The starting design is a nanobody that lies along a strand and neighboring loops of its target, a dinitrogenase iron-molybdenum cofactor biosynthesis protein. Every structure and outcome here is a computed prediction of binding, and none comes from an experiment.

Target sequence: MKLAIAKDGEIVSAHFGHCEKYAIFEVEGGNLARQADLLSPGHEPGRLPAFLAEHGVNAVIAGGMGPRAVDLFHANGVEVFIGIAGEIDAVAAEYAAGHLTSGESTCTQGEEGHDNCDGGCH

Starting nanobody: QVQLVESGGGLVQAGGSLRLSCAASGRSVRGGPMAWFRQAPGKEREFVAAVRYSGLTYYADSVKGRFTISRDNAKNTVFLQMNSLKPEDTAVYYCAAAKRNGPIDWEEEYYYWGQGTQVTVSS

A model of the two together, with the target as the first chain:
Amino acid sequence: MKLAIAKDGEIVSAHFGHCEKYAIFEVEGGNLARQADLLSPGHEPGRLPAFLAEHGVNAVIAGGMGPRAVDLFHANGVEVFIGIAGEIDAVAAEYAAGHLTSGESTCTQGEEGHDNCDGGCH
Amino acid sequence: QVQLVESGGGLVQAGGSLRLSCAASGRSVRGGPMAWFRQAPGKEREFVAAVRYSGLTYYADSVKGRFTISRDNAKNTVFLQMNSLKPEDTAVYYCAAAKRNGPIDWEEEYYYWGQGTQVTVSS
């Protein structure tokens, strides 16, 4: 299966839709193989779930994501982990081991920013 | 408000096969793992297998290579294909579903539980 992690450098991005790239991993039987990064399609909020699904992504990891984006990912058969921070390779290893725990979105309910955790602006 | 209903249990001879099903009804359990646990008489409930929404699967060592878990996300249904059954597989099998993504083999992370279905493997 294919795992995508929203990245900011080599760290999990706080926003699934505000990252330039996604780190891509093949996961099979607990084995993990990093692939080439996938470029984000840019400023098309609400389109990212389908875009990642069309690229064969089965799971996505980010620090923050709004409930609309979560619903769209699930509608496209994509598993979602939010509230995740740390180094890309370490997070991917925890996912593959089955021990990664989803938390609360790092996109906090705030003024304009939190309402836009779905990758779109207010 | 999720209800889990297991089916497919029964009596089978050693070396035989059974297929368990578990249907979830009520609110969606999307995004969290679904799992099978089992409890033999006089023993603690133990992890058997889990499947994530992504389709990634995990197995206890005692069943690896003999059991296959799968899920149909559209129907909120999980299956356990049990092959090469042994007398030590005799137990009540429970379907479980988590409310969120967490450790797949940790019983406390599963919020919703079925009533269980009996599997008996005779020598």

Numbering runs sequentially along each chain, without an antibody scheme. In the binder's CDR1 loop, Arg30 rests on the target's helical His74. In CDR2, Arg52 forms a salt bridge with target Glu79, Tyr53 lies across target His74 and Gly77 to Glu79, and Ser54 hydrogen-bonds to target Glu79 and Tyr95. The binder's Leu56 meets target Met1, Val27 and Tyr95, and its Tyr58 bonds to the Tyr95 backbone. In CDR3, Asn101 and Ile104 make backbone hydrogen bonds with target Ser102 and Gly98, respectively.

Each variant is compared with the template, the best design up to that point.

## Position 31

What does tyrosine in place of the binder's Gly31, in CDR1, do? The modelled interface improves, and this variant becomes the template. Glycine only grazes target His74 and Glu79, whereas tyrosine settles against His74, plausibly because its ring offers a broad surface. Elsewhere, binder Arg30 leaves His74 and binder Asp105 gains a hydrogen bond to target His99.

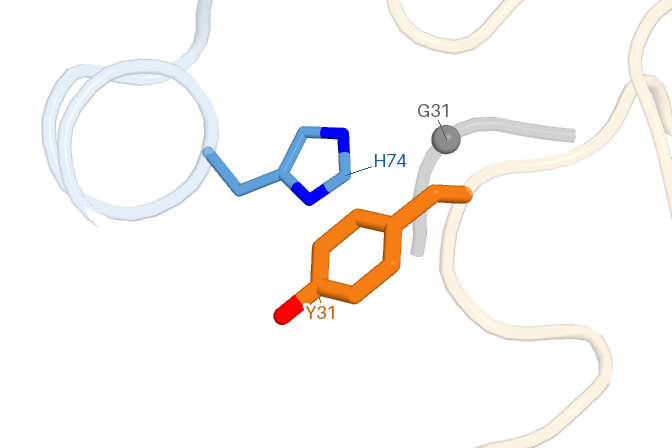
Tyrosine in place of Gly31 beside target His74, with the old side chain gray, the new one orange and target residues blue. Here and below, any dashes link polar atoms that lie close in one sampled model; some don't hold up in repeat predictions, and the text doesn't count them.

## Positions 31 and 100

How does the binder fare with serine in place of Tyr31 and, in CDR3, leucine in place of Arg100? Predicted binding is greatly reduced, and no reliable pose emerges. Serine removes the ring that meets target His74, while the arginine only skims target Thr101 and Ser102. Either edit could be responsible.

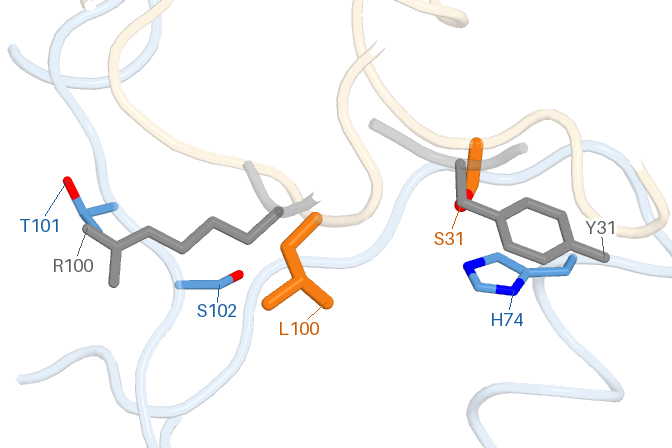
Serine in place of Tyr31 and leucine in place of Arg100, with target His74, Thr101 and Ser102.

## Position 54

What about asparagine in place of the binder's Ser54? It underperforms badly in silico. Asparagine keeps the hydrogen bond to target Tyr95 and adds one to the backbone of target Asn58, but loses the bond to Glu79. Next door, binder Tyr53 slips off target Val78 and Glu79. The site probably suits a small hydroxyl better than a longer amide.

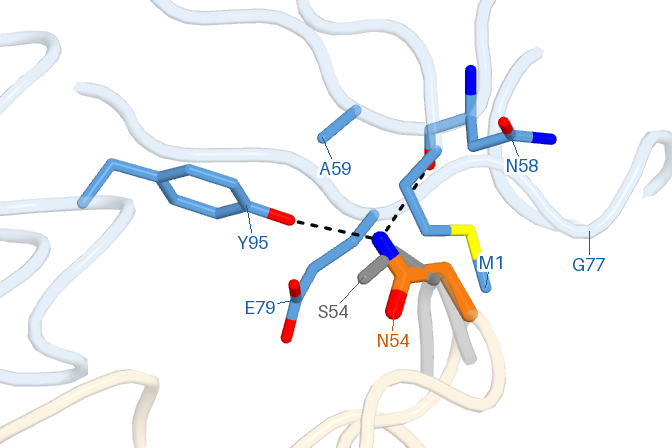
Asparagine in place of Ser54, near target Asn58, Glu79 and Tyr95.

## Positions 31, 54 and 105

What follows when the binder has tryptophan in place of Tyr31, aspartate in place of Ser54 and threonine in place of Asp105? The modelled interface deteriorates sharply, leaving no trustworthy pose. Aspartate would put a negative charge beside target Glu79, a likely source of repulsion. However, the other edits alter the residues that meet target His74 and His99, so the cause stays open.

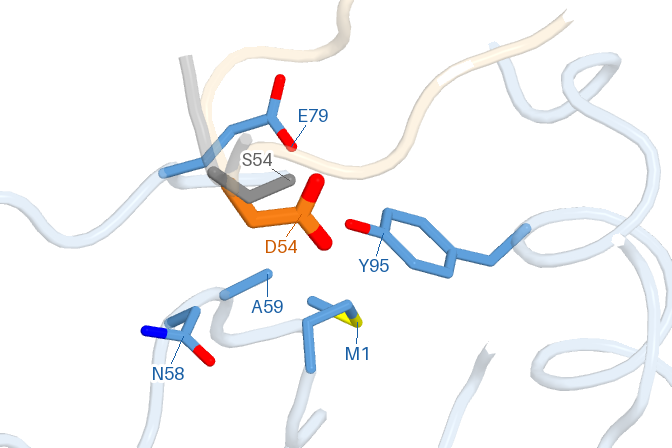
Aspartate in place of Ser54, laid onto the template's pose, near target Asn58, Glu79 and Tyr95.

## Positions 53, 56 and 102

Does the binder benefit from serine in place of Tyr53, tyrosine in place of Leu56 and glutamate in place of Gly102? Predicted binding falls steeply, and the complex cannot be placed with confidence. Serine gives up a ring spanning target His74 to Glu79, tyrosine adds bulk near target Met1 and Val27, and glutamate brings charge near target Gly98. Their effects cannot be separated here.

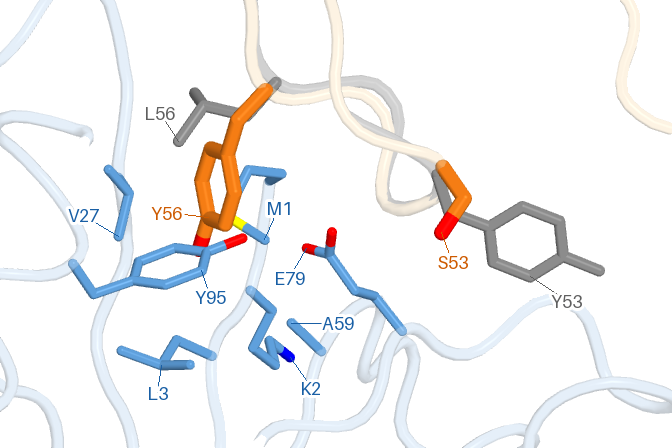
Serine in place of Tyr53 and tyrosine in place of Leu56, laid onto the template's pose, near target Met1, Val27, Glu79 and Tyr95.

## Position 56

And tyrosine in place of the binder's Leu56 by itself? This variant underperforms by a wide margin in silico, with no dependable pose. Leucine fits against target Met1, Val27 and Tyr95, a largely nonpolar patch. On this template the ring is not a workable substitute, though there are no new contacts to show why.

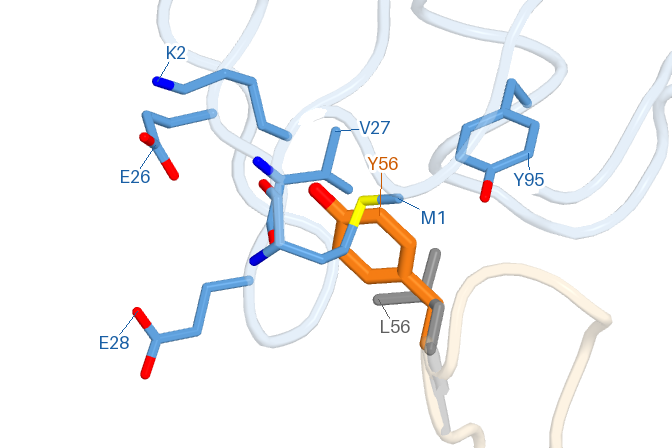
Tyrosine in place of Leu56, laid onto the template's pose, near target Met1, Val27, Glu28 and Tyr95.

## Positions 31, 53 and 100

What if the binder carries glutamine in place of Tyr31, leucine in place of Tyr53 and leucine in place of Arg100? The modelled interface deteriorates greatly, and its pose is uncertain. Both rings that lie against target His74 are gone, which may explain the loss, although the edit at 100 could contribute.

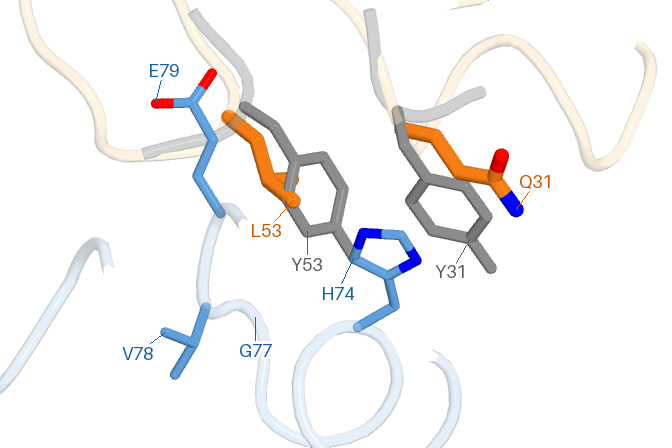
Leucine in place of Tyr53 and glutamine in place of Tyr31, with target His74, Gly77, Val78 and Glu79.

## Positions 56 and 104

How does tyrosine in place of the binder's Leu56 fare alongside valine in place of Ile104? The pair outperforms the template in silico, and both edits are carried forward. Tyrosine keeps leucine's partners, reaches target Glu28 and hydrogen-bonds to the backbone of target Gly29 and Gly30. Valine, like isoleucine, lies against target Gly98 and shares a backbone hydrogen bond with it.

Since the tyrosine alone fares so poorly, valine appears to make it workable. The unchanged contacts at 104 do not reveal how.

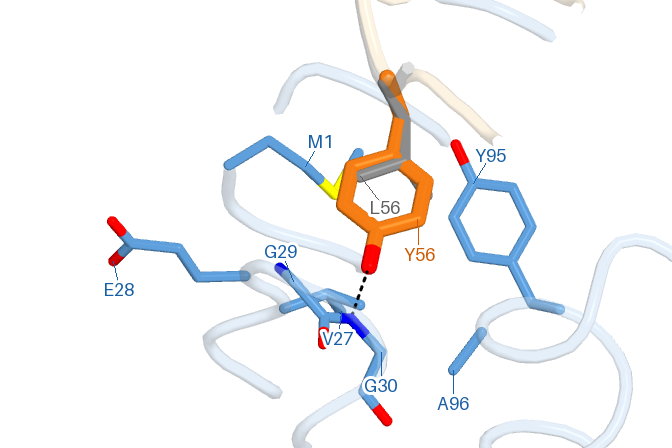
Tyrosine in place of Leu56, among target Met1, Val27, Glu28, Gly29, Gly30 and Tyr95.

## A larger ring at 56

What does tryptophan in place of the binder's Tyr56 bring? Predicted binding is reduced. Tryptophan covers target Met1, Val27 and Tyr95 and adds Ala96, but loses Glu28 and the bonds to the Gly29 and Gly30 backbone. Extra nonpolar surface seems a poor trade for tyrosine's reach into that loop.

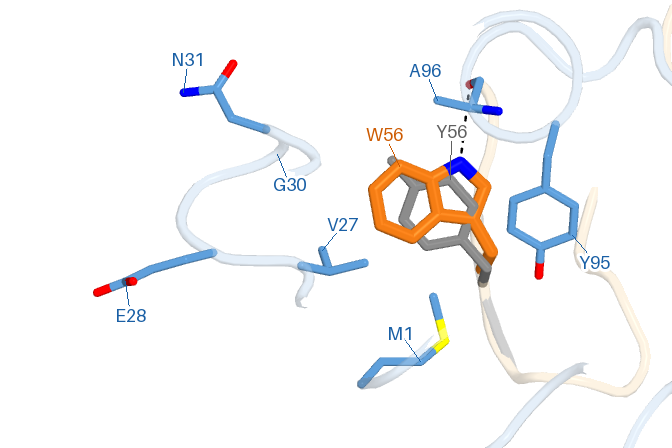
Tryptophan in place of Tyr56, near target Met1, Val27, Tyr95 and Ala96.

## Positions 54 and 56

What happens with proline in place of the binder's Ser54 and leucine in place of Tyr56? The modelled interface deteriorates markedly. Proline, lacking a hydroxyl, touches target Met1 and Asn58 but loses the bonds to Glu79 and Tyr95, while leucine cannot reach the target's glycine loop. Binder Arg52 also loses its salt bridge to target Glu79 and its bond to Gly98. New backbone bonds from Arg52 to target Tyr95 and from Tyr53 to target Gly77 apparently do not compensate.

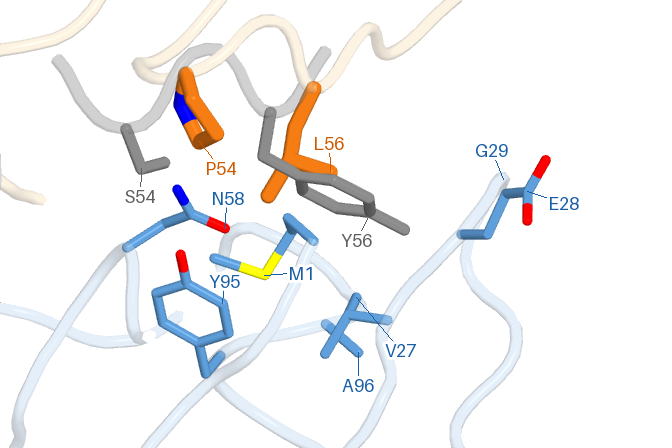
Leucine in place of Tyr56 and proline in place of Ser54, near target Met1, Val27, Asn58 and Tyr95.

## Positions 58, 106 and 111

How does the binder respond to phenylalanine in place of Tyr58 in CDR2, with isoleucine in place of Trp106 and aspartate in place of Tyr111 in CDR3? Predicted binding is improved, and all three edits enter the template. Phenylalanine stays against target Ala97 and Gly98 but gives up the bond to the Tyr95 backbone. Binder Tyr56 exchanges its backbone partner, target Gly29, for Ala96. Positions 106 and 111 make no lasting target contact before or after, so the contacts leave the gain unexplained and no single edit earns the credit.

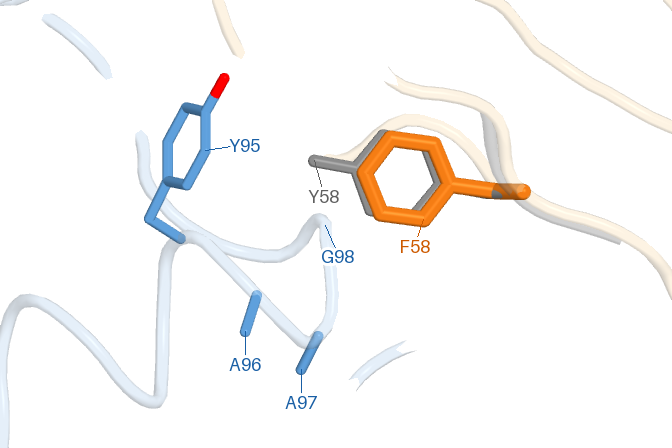
Phenylalanine in place of Tyr58, beside target Tyr95, Ala96, Ala97 and Gly98.

## Arginine at 56, isoleucine at 104

What comes of arginine in place of the binder's Tyr56 and isoleucine in place of Val104? The variant underperforms in silico. Arginine bonds to the backbone of target Gly29, Tyr95 and Ala96 but loses Glu28 and Gly30, while isoleucine keeps valine's hold on target Gly98. Elsewhere, binder Ser54 loses its bond to target Tyr95, and binder Phe58 leaves target Ala97. These losses may outweigh the new bonds.

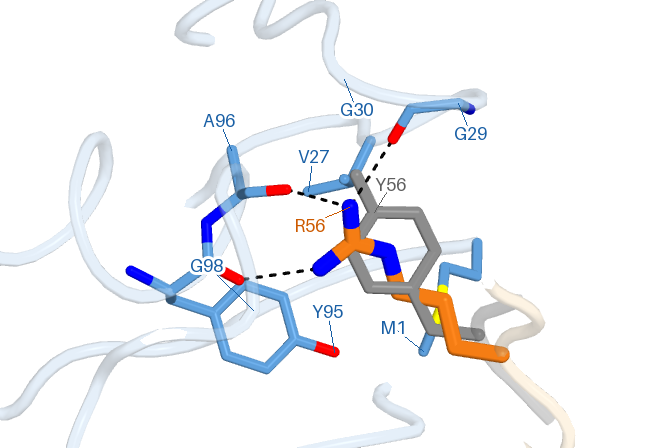
Arginine in place of Tyr56, near target Val27, Gly29, Tyr95 and Ala96.

## Positions 31, 53 and 56

Where do glycine in place of Tyr31, tryptophan in place of Tyr53 and leucine in place of Tyr56 leave the binder? Predicted binding declines. Glycine hardly reaches target His74, and tryptophan loses the bond to the His74 backbone and the contact with Gly77. Leucine retains only target Met1, Val27 and Tyr95, and binder Asp105 lets go of target His99. Each edit sheds contacts, so any could contribute.

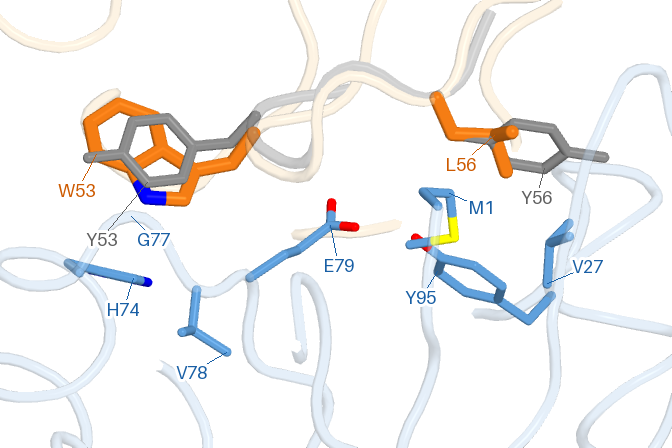
Leucine in place of Tyr56 and tryptophan in place of Tyr53, near target Met1, Val27, His74, Glu79 and Tyr95.

## Arginine alone at 56

What does arginine in place of the binder's Tyr56 do when Val104 stays? The modelled interface deteriorates. Arginine bonds to the backbone of target Tyr95 and Ala96 but misses Glu28 and Gly30. Again binder Ser54 loses its bond to target Tyr95 and Phe58 leaves target Ala97, so these changes need no edit at 104. A flexible, charged chain probably supports its neighbors less well than the ring.

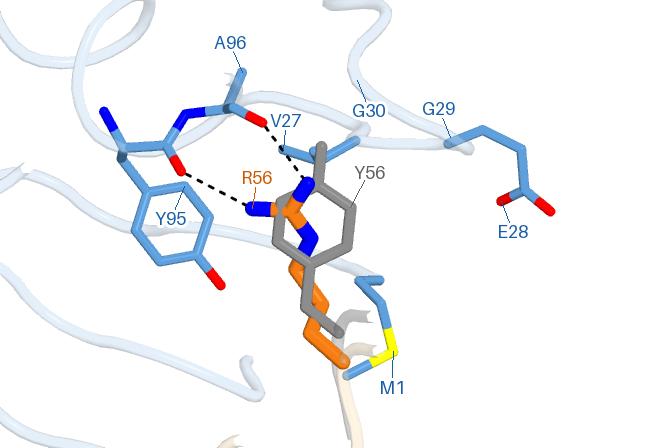
Arginine in place of Tyr56, near target Val27, Glu28, Gly30, Tyr95 and Ala96.

## Positions 54 and 102

Is the binder helped by tyrosine in place of Ser54 and alanine in place of Gly102? Predicted binding is much reduced. Tyrosine touches target Asn58 and Gly77 but loses the bonds to Glu79 and Tyr95, and binder Tyr53 comes off target Gly77 and Val78. Alanine remains peripheral, though binder Pro103 now meets target Thr101. Crowding at 54 is the likelier cause, but it is not isolated.

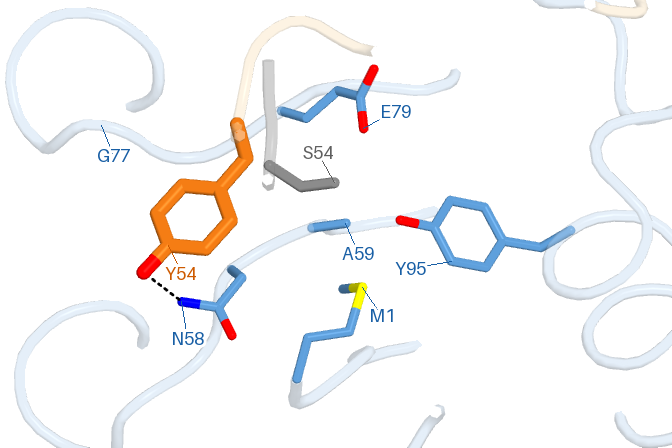
Tyrosine in place of Ser54, near target Asn58, Gly77, Glu79 and Tyr95.

## Positions 52 and 54

What results from tyrosine in place of the binder's Arg52 and proline in place of Ser54? The variant underperforms severely in silico and finds no convincing pose. The arginine lies against target Glu79, Phe81 and Tyr95 and bonds to the Gly98 backbone. Removing its positive charge together with serine's hydroxyl probably leaves the acidic Glu79 poorly matched.

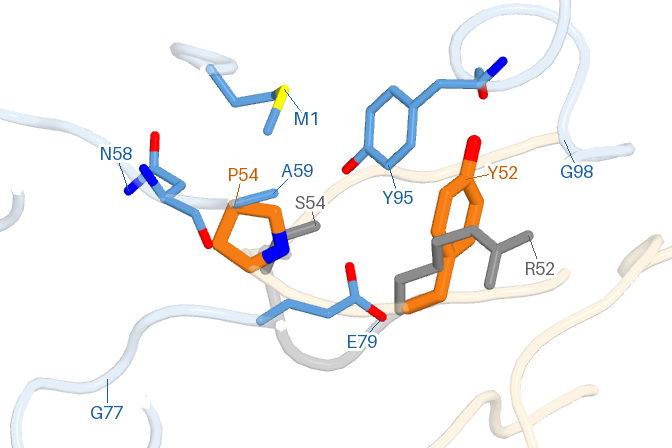
Tyrosine in place of Arg52 and proline in place of Ser54, laid onto the template's pose, near target Glu79, Tyr95 and Gly98.

## What the predictions favor

The best design carries Tyr31, Tyr56, Phe58, Val104, Ile106 and Asp111. It far outperforms the start in silico, and its interface is modelled with confidence.

Final nanobody: QVQLVESGGGLVQAGGSLRLSCAASGRSVRYGPMAWFRQAPGKEREFVAAVRYSGYTFYADSVKGRFTISRDNAKNTVFLQMNSLKPEDTAVYYCAAAKRNGPVDIEEEYDYWGQGTQVTVSS

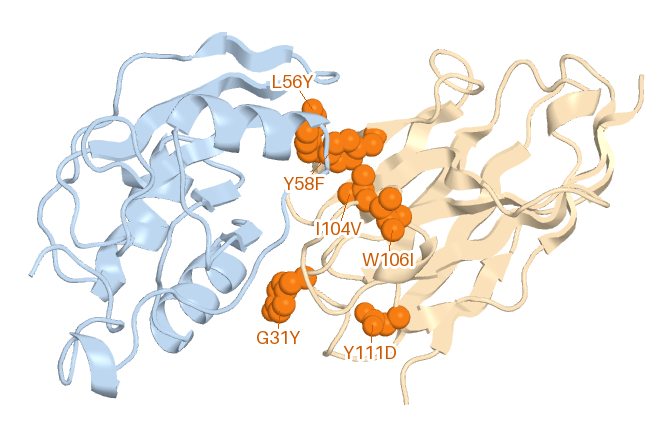
The whole final complex, with the target pale blue, the binder pale orange and side chains that differ from the start as orange spheres.

Around target His74 and Glu79, the predictions favor tyrosines at binder positions 31 and 53, arginine at 52 and a small hydroxyl at 54, although 52 and 53 are never edited alone. At the patch formed by target Met1, Val27 and Tyr95, they favor tyrosine at 56, reaching nearby backbone, provided valine occupies 104. Along target Ala97 to Ser102, the best design keeps an aromatic ring at 58, backbone hydrogen bonds from 101 and 104, and Asp105 bonded to target His99.

The predictions argue against replacing the binder's Ser54, since every variant that does so falls far behind, and against tryptophan or arginine at 56. They also caution against stripping the rings from target His74, and against judging an edit apart from the residues that accompany it.